User: The target is the endoribonuclease YbeY from Myxococcota: MPFHLSIVRGPHAGLDRADLKVRLEAMMRKRNLEVEEVSFLLTDDKQIHELNREYRGYDKPTDVLAFALTEGDVGPRDTGLLGDVIVSVPTARRQAREAKRPLVDELTMLLAHGLLHLLGYDHATVKEDRVMRAETDVLVAAAELASASKKKKARAPSKKRTVALAIAQRSPGAPPKKAPKKG
The starting design is a 91-residue minibinder: DLTVPVQRAFRAFRNSGNEKVFEYFLLQAYIAGMDDPEEFDRLFRREYRSLSRKDRERLRRALEEEAARSPGRPNLHALIERLIRLAREVQ

Predicted complex (target, then binder):
């Protein structure tokens, strides 16, 4: 899974790098991005403000920036690169507090939003905005599911002594009873 | 660790002559140089030295052209002038 997660200009309290990687991997896989490289950068308000000013012409902080290499006549087949997603952790923290949700959930939403911008989604119209919000929800759900699955495996050593004679590994929604595969 | 981002930027530059790819290269250098300037300079010299003569000349020319267009963005301009100096030192 070709992505890089950089966390810079910290410290940033309350970040779990391993969990963020699990979430990012799930979102990339959900979009079938197994070859195209993506860079994710978590930084502070100063750096994202400077980037916003120098590259977008807006002299203000922002929560997320996306720099796509798929705009115009350049695509991933030319370079192997999709682009960069940059998120301000301090801004995400303020937004998470206002929304009364965990920081990691806010970061997940912003990272998903940035990834969709790299894929060519926009929200210039009401219809485009609705589509992009729906796609963001899909990515966030995939990330949250992957995170929950990883934590369940890490916290469940007692599952080894379960009476396995009754265990049917089933996938939800399978027509016949099919046992779910754990990775 | 700046090795992977810097290598990605040079790979993109080698693989395409498109202006958007050069802009991507500058963005990566800008981010990396803000983070750890001394480590970035070391990696830039190493990657630049590994370019073909043709690609070294192409990169130097692109940097010089962008320097002429960037005085309204002083931090980017300073970065570009630094890269030009590093490239000259390697040659």
């Amino acid at each position: 899974m070709p992505f890089h997660l950089s966390i810079v200009r910290g410290p940033h309290a309350g970040l779990d790098r391993a969990d963020l990687k699990v979430r990012l991997e799930a979102m990339m896989r959900k979009r079938n991005l197994e070859v195209e490289e993506v860079s994710f950068l978590l930084t502070d308000d100063k750096q994202i403000h400077e980037l916003n000013r120098e590259y977008r012409g807006y002299d203000k902080p922002t929560d997320v920036l996306a720099f796509a290499l798929t705009e115009g006549d350049v695509g991933p087949r030319d370079t192997g690169l999709l682009g960069d997603v940059i998120v301000s952790v301090p801004t995400a923290r303020r937004q998470a507090r206002e929304a009364k949700r965990p920081l990691v959930d806010e970061l997940t939403m912003l990272l998903a939003h940035g990834l969709l911008h790299l894929l060519g989604y926009d929200h210039a119209t009401v219809k485009e905005d609705r589509v992009m919000r729906a796609e963001t929800d899909v990515l966030v759900a995939a990330a949250e599911l992957a995170s929950a699955s990883k934590k369940k495996k890490a916290r469940a050593p007692s599952k080894k002594r379960t009476v396995a004679l009754a265990i049917a590994q089933r996938s939800p929604g399978a027509p016949p009873k099919k046992a779910p595969k754990k990775g | 660790d700046l090795t992977v981002p810097v290598q990605r930027a040079f790979r993109a530059f080698r693989n395409s002559g498109n202006e958007k790819v050069f802009e991507y290269f500058l963005l990566q250098a800008y981010i990396a140089g803000m983070d750890d300037p001394e480590e970035f300079d070391r990696l830039f010299r190493r990657e630049y030295r590994s370019l073909s003569r043709k690609d070294r000349e192409r990169l130097r020319r692109a940097l010089e052209e962008e320097a002429a267009r960037s005085p309204g963005r002083p931090n980017l301009h300073a970065l570009i002038e630094r890269l030009i100096r590093l490239a000259r030192e390697v040659q």
Where do they meet?

Model: The binder's second helix lies across the target's Leu41, Leu51, Tyr55, Phe67, Leu69 and Leu81. Its first helix offers arginines to the target's Glu37, while its fifth helix and the preceding loop meet the target's Glu50 and Glu54. None of these binders has been made or assayed, and all structures and binding effects are predictions.

User: What does a step combining K20N, I31F and L76H do?

Model: It is predicted to impair binding severely. In the starting design, the binder's Ile31 rests against the target's Leu41 and Leu51, Leu76 makes a backbone hydrogen bond to the target's Glu54, and Lys20 only grazes the surface. Phenylalanine might crowd the leucines, but the variant has no reliable pose and no substitution can be singled out.

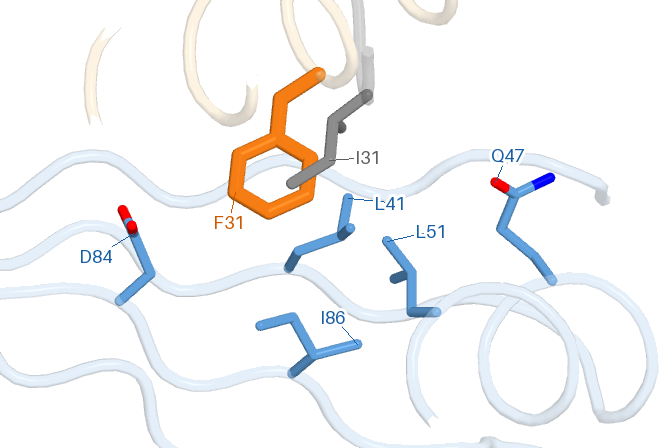
I31F near the target's Leu41 and Leu51, with the old side chain gray, the new one orange and target residues blue. Each close-up shows one of several predicted models, with close polar atoms joined by dashes; the text counts only contacts that most of the models share.

User: And R8E with L27I and L76I?

Model: Computed binding goes down. The binder's Arg8 forms a salt bridge with the target's Glu37, so glutamate would put like charges together. The binder's Leu27, which lies against the target's Tyr55 and Phe67, also changes shape, as does Leu76. Without a dependable pose, charge repulsion is only one possible cause.

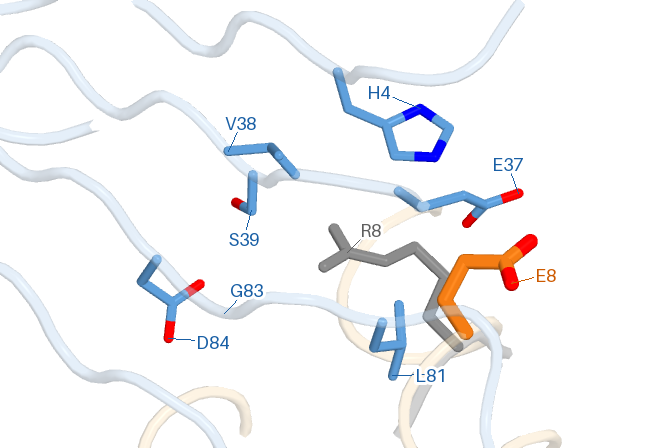
R8E with the target's Glu37, Val38 and Leu81.

User: What about V4T, R8E and I31K?

Model: The predicted loss is large, and the binder's placement becomes uncertain. Its Val4 has no steady contact to lose, but the charge reversal opposite the target's Glu37 recurs, and lysine would bring a charge up to the target's Leu41 and Leu51. Either could be costly.

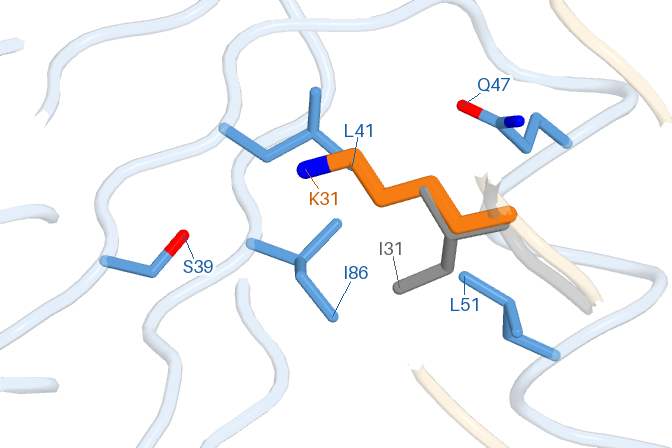
I31K, overlaid on the earlier pose, near the target's Leu41 and Leu51.

User: How does M34Q fare alone?

Model: It is predicted to be neutral. The binder's Met34, in the second helix, leans on the target's Gln47 and Glu50, and glutamine hydrogen-bonds to both instead, while the binder's Tyr30 stops packing against Glu50. This polar patch seems to accept either side chain. The starting design remains the running best.

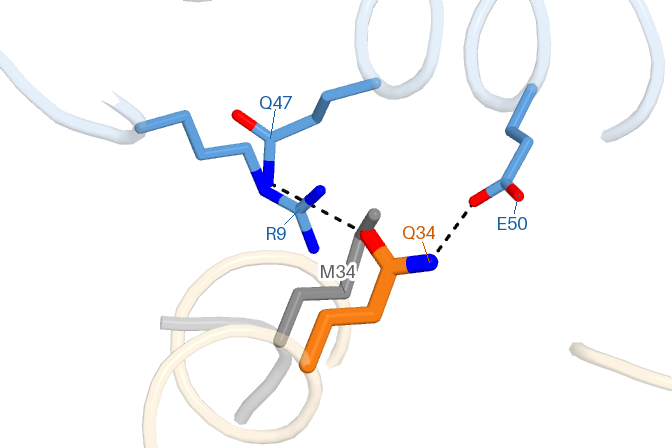
M34Q beside the target's Gln47 and Glu50.

User: And R73Q?

Model: Computed binding is essentially unchanged, and the substitution is not kept. The binder's loop residue Arg73 lies against the target's Glu54 and hydrogen-bonds to its backbone. Glutamine gives up the packing but preserves the bond, suggesting that the positive charge is dispensable.

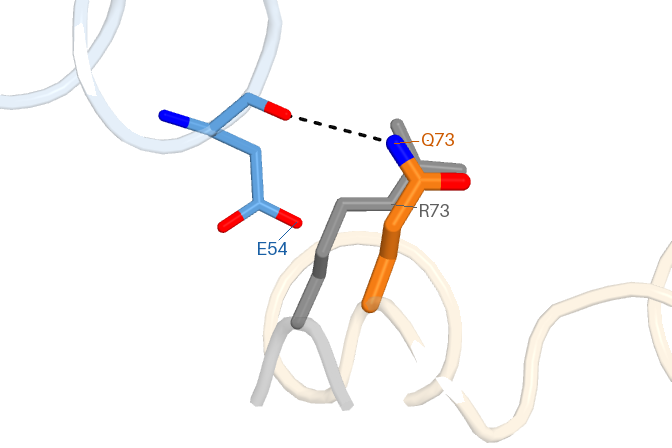
R73Q next to the target's Glu54.

User: What happens with Y30I?

Model: It is predicted to be deleterious. The binder's Tyr30, in the second helix, hydrogen-bonds to the target's Glu50 and nestles against Glu50, Leu51 and Tyr55. The variant cannot be placed reliably, but a short, branched isoleucine probably covers this surface less well than a flat ring.

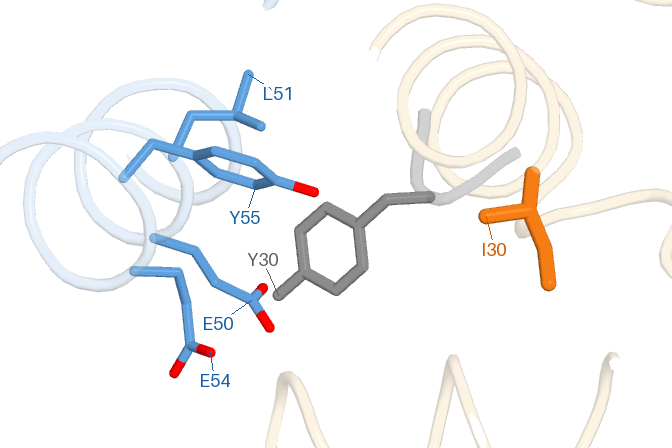
Y30I, overlaid on the earlier pose, with the target's Glu50, Leu51 and Tyr55.

User: What about S16D, Y24A and N75Y together?

Model: Computed binding falls sharply, leaving no trustworthy pose. Alanine removes the binder's Tyr24 ring from the target's Leu69 and Leu81, and a bulky tyrosine replaces Asn75, which hydrogen-bonds to the target's Glu50. The binder's Ser16 has no lasting contact. The individual effects cannot be separated.

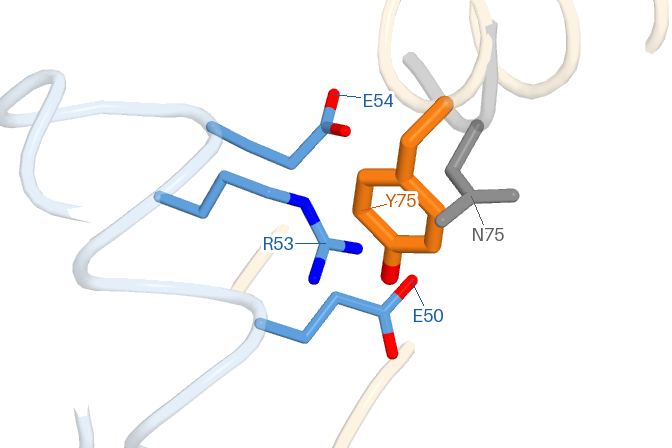
N75Y, overlaid on the earlier pose, near the target's Glu50, Arg53 and Glu54.

User: What does K20L do alone?

Model: It brings a large predicted loss. The binder's Lys20, in the second helix, only brushes the target's Leu69, Glu71 and Val74, and the variant has no clear pose, so contacts explain little. A positive charge near Glu71 may matter even at a distance.

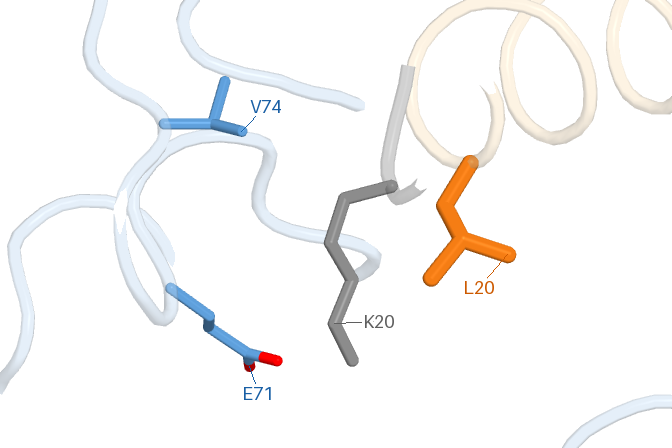
K20L, overlaid on the earlier pose, near the target's Glu71 and Val74.

User: And L76G?

Model: This is predicted to impair binding. The binder's Leu76 bonds to the target's Glu54 through its backbone, which glycine could also do. The pose nevertheless becomes uncertain, perhaps because flexible glycine loosens the fifth helix that presents this backbone.

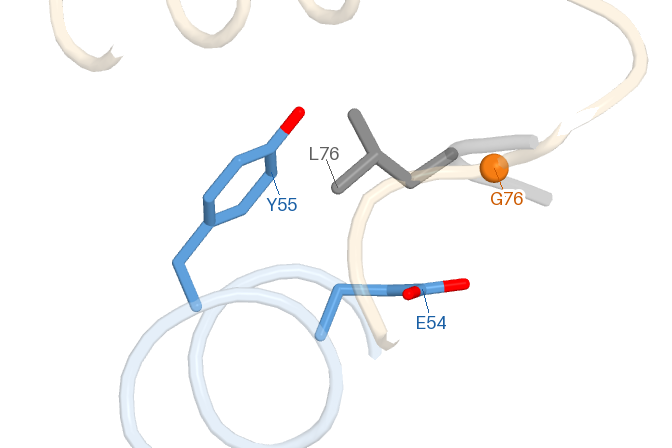
L76G near the target's Glu54 and Tyr55.

User: How about L26F?

Model: Computed binding drops. The binder's Leu26, in the second helix, hardly reaches the target's Tyr55, and phenylalanine yields no convincing pose. The contacts do not account for the loss, though a larger ring might disturb the binder's own packing.

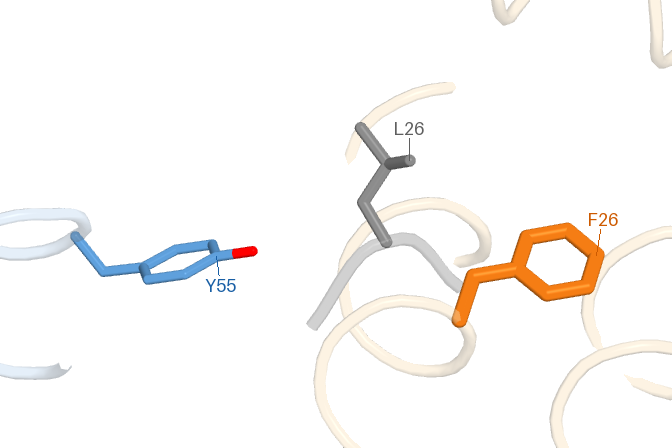
L26F, overlaid on the earlier pose, near the target's Tyr55.

User: What does Y30F do?

Model: It is predicted to improve binding greatly, and becomes the running best. Without the hydroxyl, the binder loses its hydrogen bond from this position to the target's Glu50, yet the ring still meets Glu50, Leu51 and Tyr55 and now reaches Glu54. Elsewhere, the binder's Leu2, Pro5 and Tyr24 settle against the target's Val8, His4 and Asp84 respectively, while its Val21 leaves the target's Val74. Considering Y30I too, the site seems to favor a flat, nonpolar ring; the hydroxyl may cost more to accommodate than its bond repays.

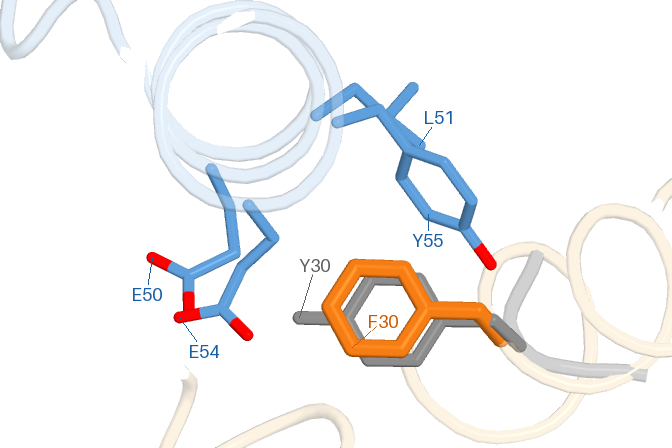
Y30F among the target's Glu50, Leu51, Glu54 and Tyr55.

User: What about adding K20R, Q28N and D35N?

Model: The combination is predicted to be beneficial, and all are carried forward in the new running best. In the binder's second helix, Lys20 by now forms a salt bridge with the target's Glu71. Arginine keeps it, packs against Glu71 and Val74, and hydrogen-bonds to the backbones of Ala68 and Glu71. The binder's Asn28 retains glutamine's hydrogen bond to the target's Asp84. Its Asn35 rests on the target's Val8 as aspartate does, but also lies against Arg9 and hydrogen-bonds to Arg9 and Gln47. This step alone cannot apportion the credit.

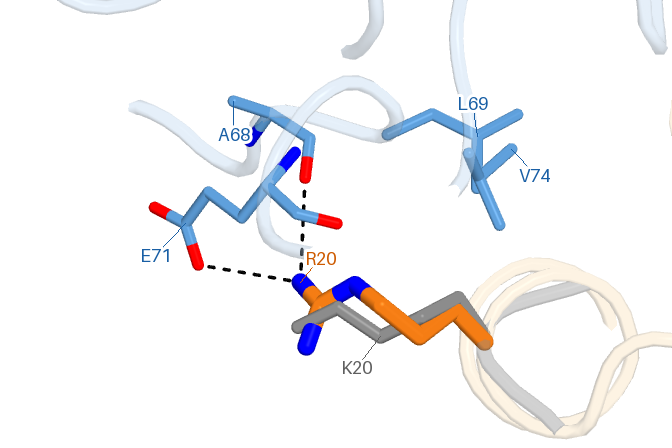
K20R with the target's Ala68, Glu71 and Val74.

User: And D1S?

Model: The predicted effect is neutral, so aspartate stays. The binder's first residue makes backbone hydrogen bonds to the target's His4 and Ser6, and serine keeps only the one to Ser6. The side chain at this tip appears to matter little.

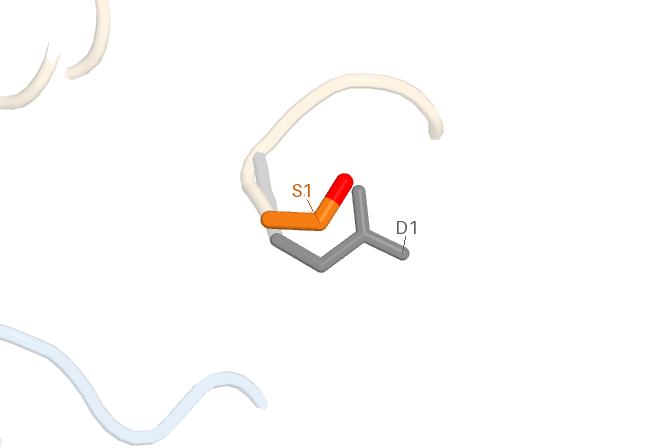
D1S, with no target residue close enough to be drawn.

User: What comes of S16T, R73Q and N75R?

Model: A steep predicted loss, with no reliable pose. In the running best, the binder's Ser16 skims the target's Thr79, Arg73 hydrogen-bonds to the backbone of the target's Glu54, and Asn75 lies against Glu54 and bonds to it through its own backbone. R73Q is neutral in the starting design, which casts suspicion on the other substitutions without settling the cause.

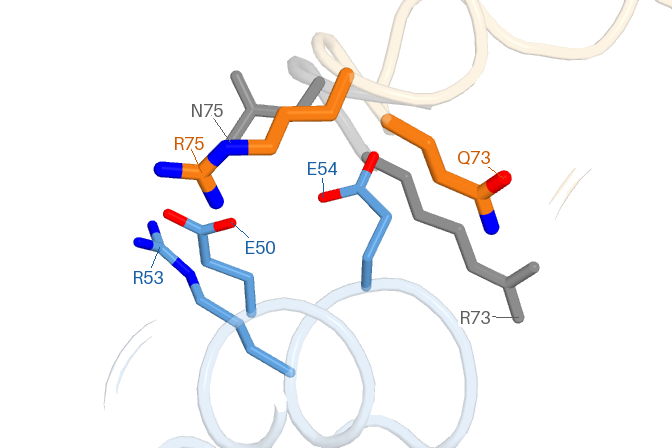
N75R and R73Q near the target's Glu50, Arg53 and Glu54.

User: What if R20K restores the lysine?

Model: Computed binding goes down. Lysine keeps the salt bridge with the target's Glu71 but loses the backbone bonds and the packing on Glu71 and Val74; the binder's Asn35 also stops leaning on the target's Arg9. This isolates a contribution from Arg20, whose broad guanidinium group apparently offers more than charge.

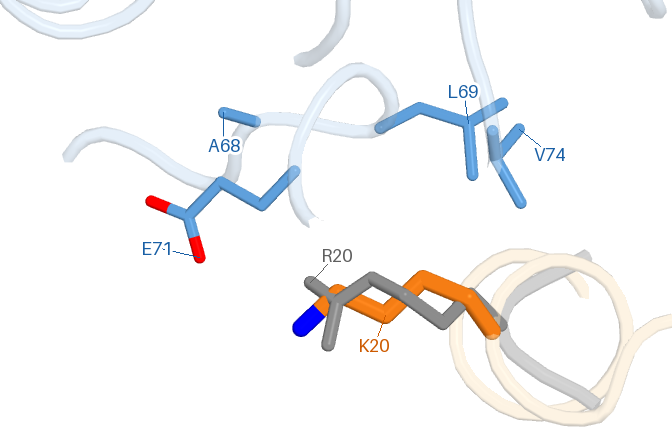
R20K with the target's Ala68, Glu71 and Val74.

User: How does Y24Q fare?

Model: It is predicted to be strongly deleterious. The binder's Tyr24 spreads over the target's Leu69, Leu81, Gly83 and Asp84 and hydrogen-bonds to Asp84. Glutamine keeps that bond but packs only against Leu69. Hydrogen bonds also disappear between the binder's Asp1, Arg20 and Asn28 and the target's Ser6, Glu71 and Asp84 respectively. The ring probably steadies much of the interface.

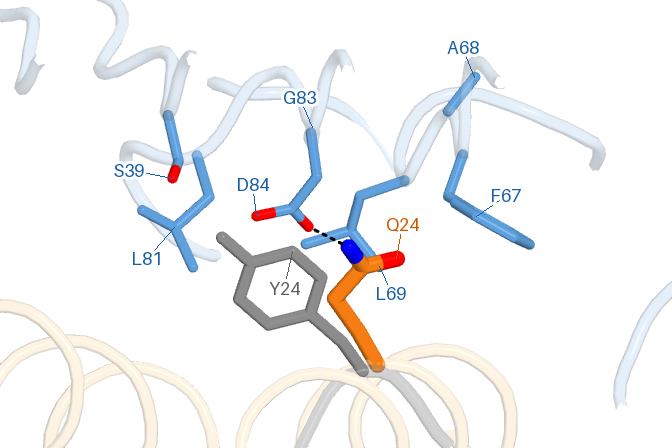
Y24Q near the target's Leu69, Leu81, Gly83 and Asp84.

User: And N35L?

Model: Computed binding falls a long way. Leucine still touches the target's Val8 and Arg9 but cannot make asparagine's hydrogen bonds to Arg9 and Gln47. The binder's Asp1 and Leu2 also let go of the target's His4, Ser6 and Val8, although its Val21 regains the target's Val74. This spot seems to need a polar partner.

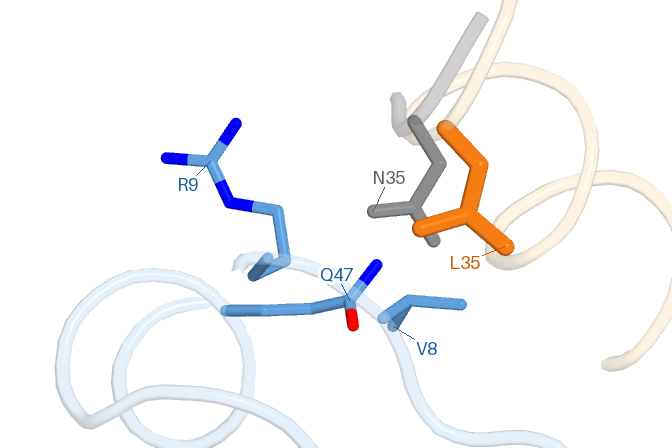
N35L beside the target's Val8, Arg9 and Gln47.

User: What about R11W, Y24F and L27G?

Model: Together they are predicted to impair binding heavily. In the binder's first helix, Trp11 rests on the target's Thr79 but forfeits arginine's bond to that backbone and its salt bridge with Glu37. The binder's Phe24 keeps the ring contacts without the hydrogen bond to the target's Asp84. Its Gly27 keeps a backbone bond to the target's Tyr55 but no longer packs on Tyr55 or Phe67. Renewed contact between the binder's Val21 and the target's Val74 evidently does not compensate, and the blame cannot be divided.

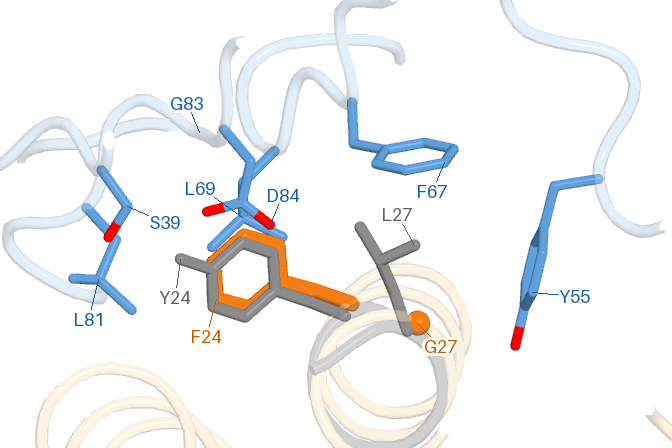
Y24F and L27G with the target's Tyr55, Phe67, Leu69, Leu81 and Asp84.

User: Which design is best overall?

Model: The one carrying Y30F, K20R, Q28N and D35N, with a large predicted gain over the start and a confidently modelled interface: DLTVPVQRAFRAFRNSGNERVFEYFLLNAFIAGMNDPEEFDRLFRREYRSLSRKDRERLRRALEEEAARSPGRPNLHALIERLIRLAREVQ

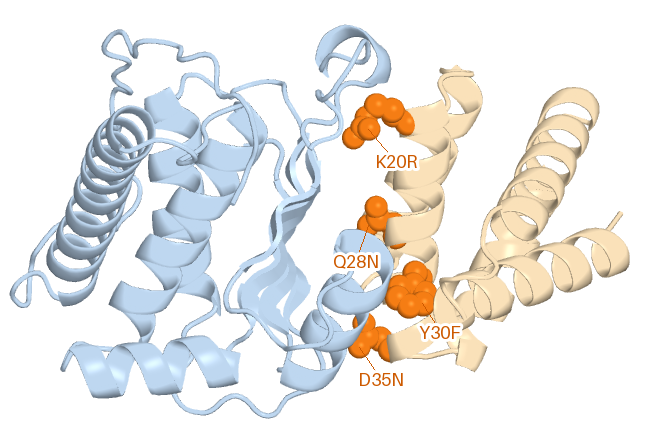
The final complex, with the target pale blue, the binder pale orange and the side chains that differ from the start as orange spheres.

User: So what does this target want from a binder?

Model: The predictions favor a second helix with nonpolar contacts in the middle and polar ones at the ends. In the middle, they favor phenylalanine at binder position 30, against the target's Leu51 and Tyr55, and tyrosine at 24, over its Leu69 and Leu81. At the ends, they favor arginine at 20, by the target's Glu71, and asparagine at 35, by its Arg9 and Gln47.

The binder's Leu27 and Ile31 fill out the hydrophobic patch, and its Arg8 and Arg11 pair with the target's Glu37, though these are changed only in combinations, so their importance is less certain. Binder positions 1, 34 and 73 tolerate the polar replacements tried.

The predictions argue against removing the rings at 24 and 30, putting leucine at 20 or 35, enlarging Leu26 to phenylalanine, or placing glycine at 76, where the binder's backbone meets the target's Glu54.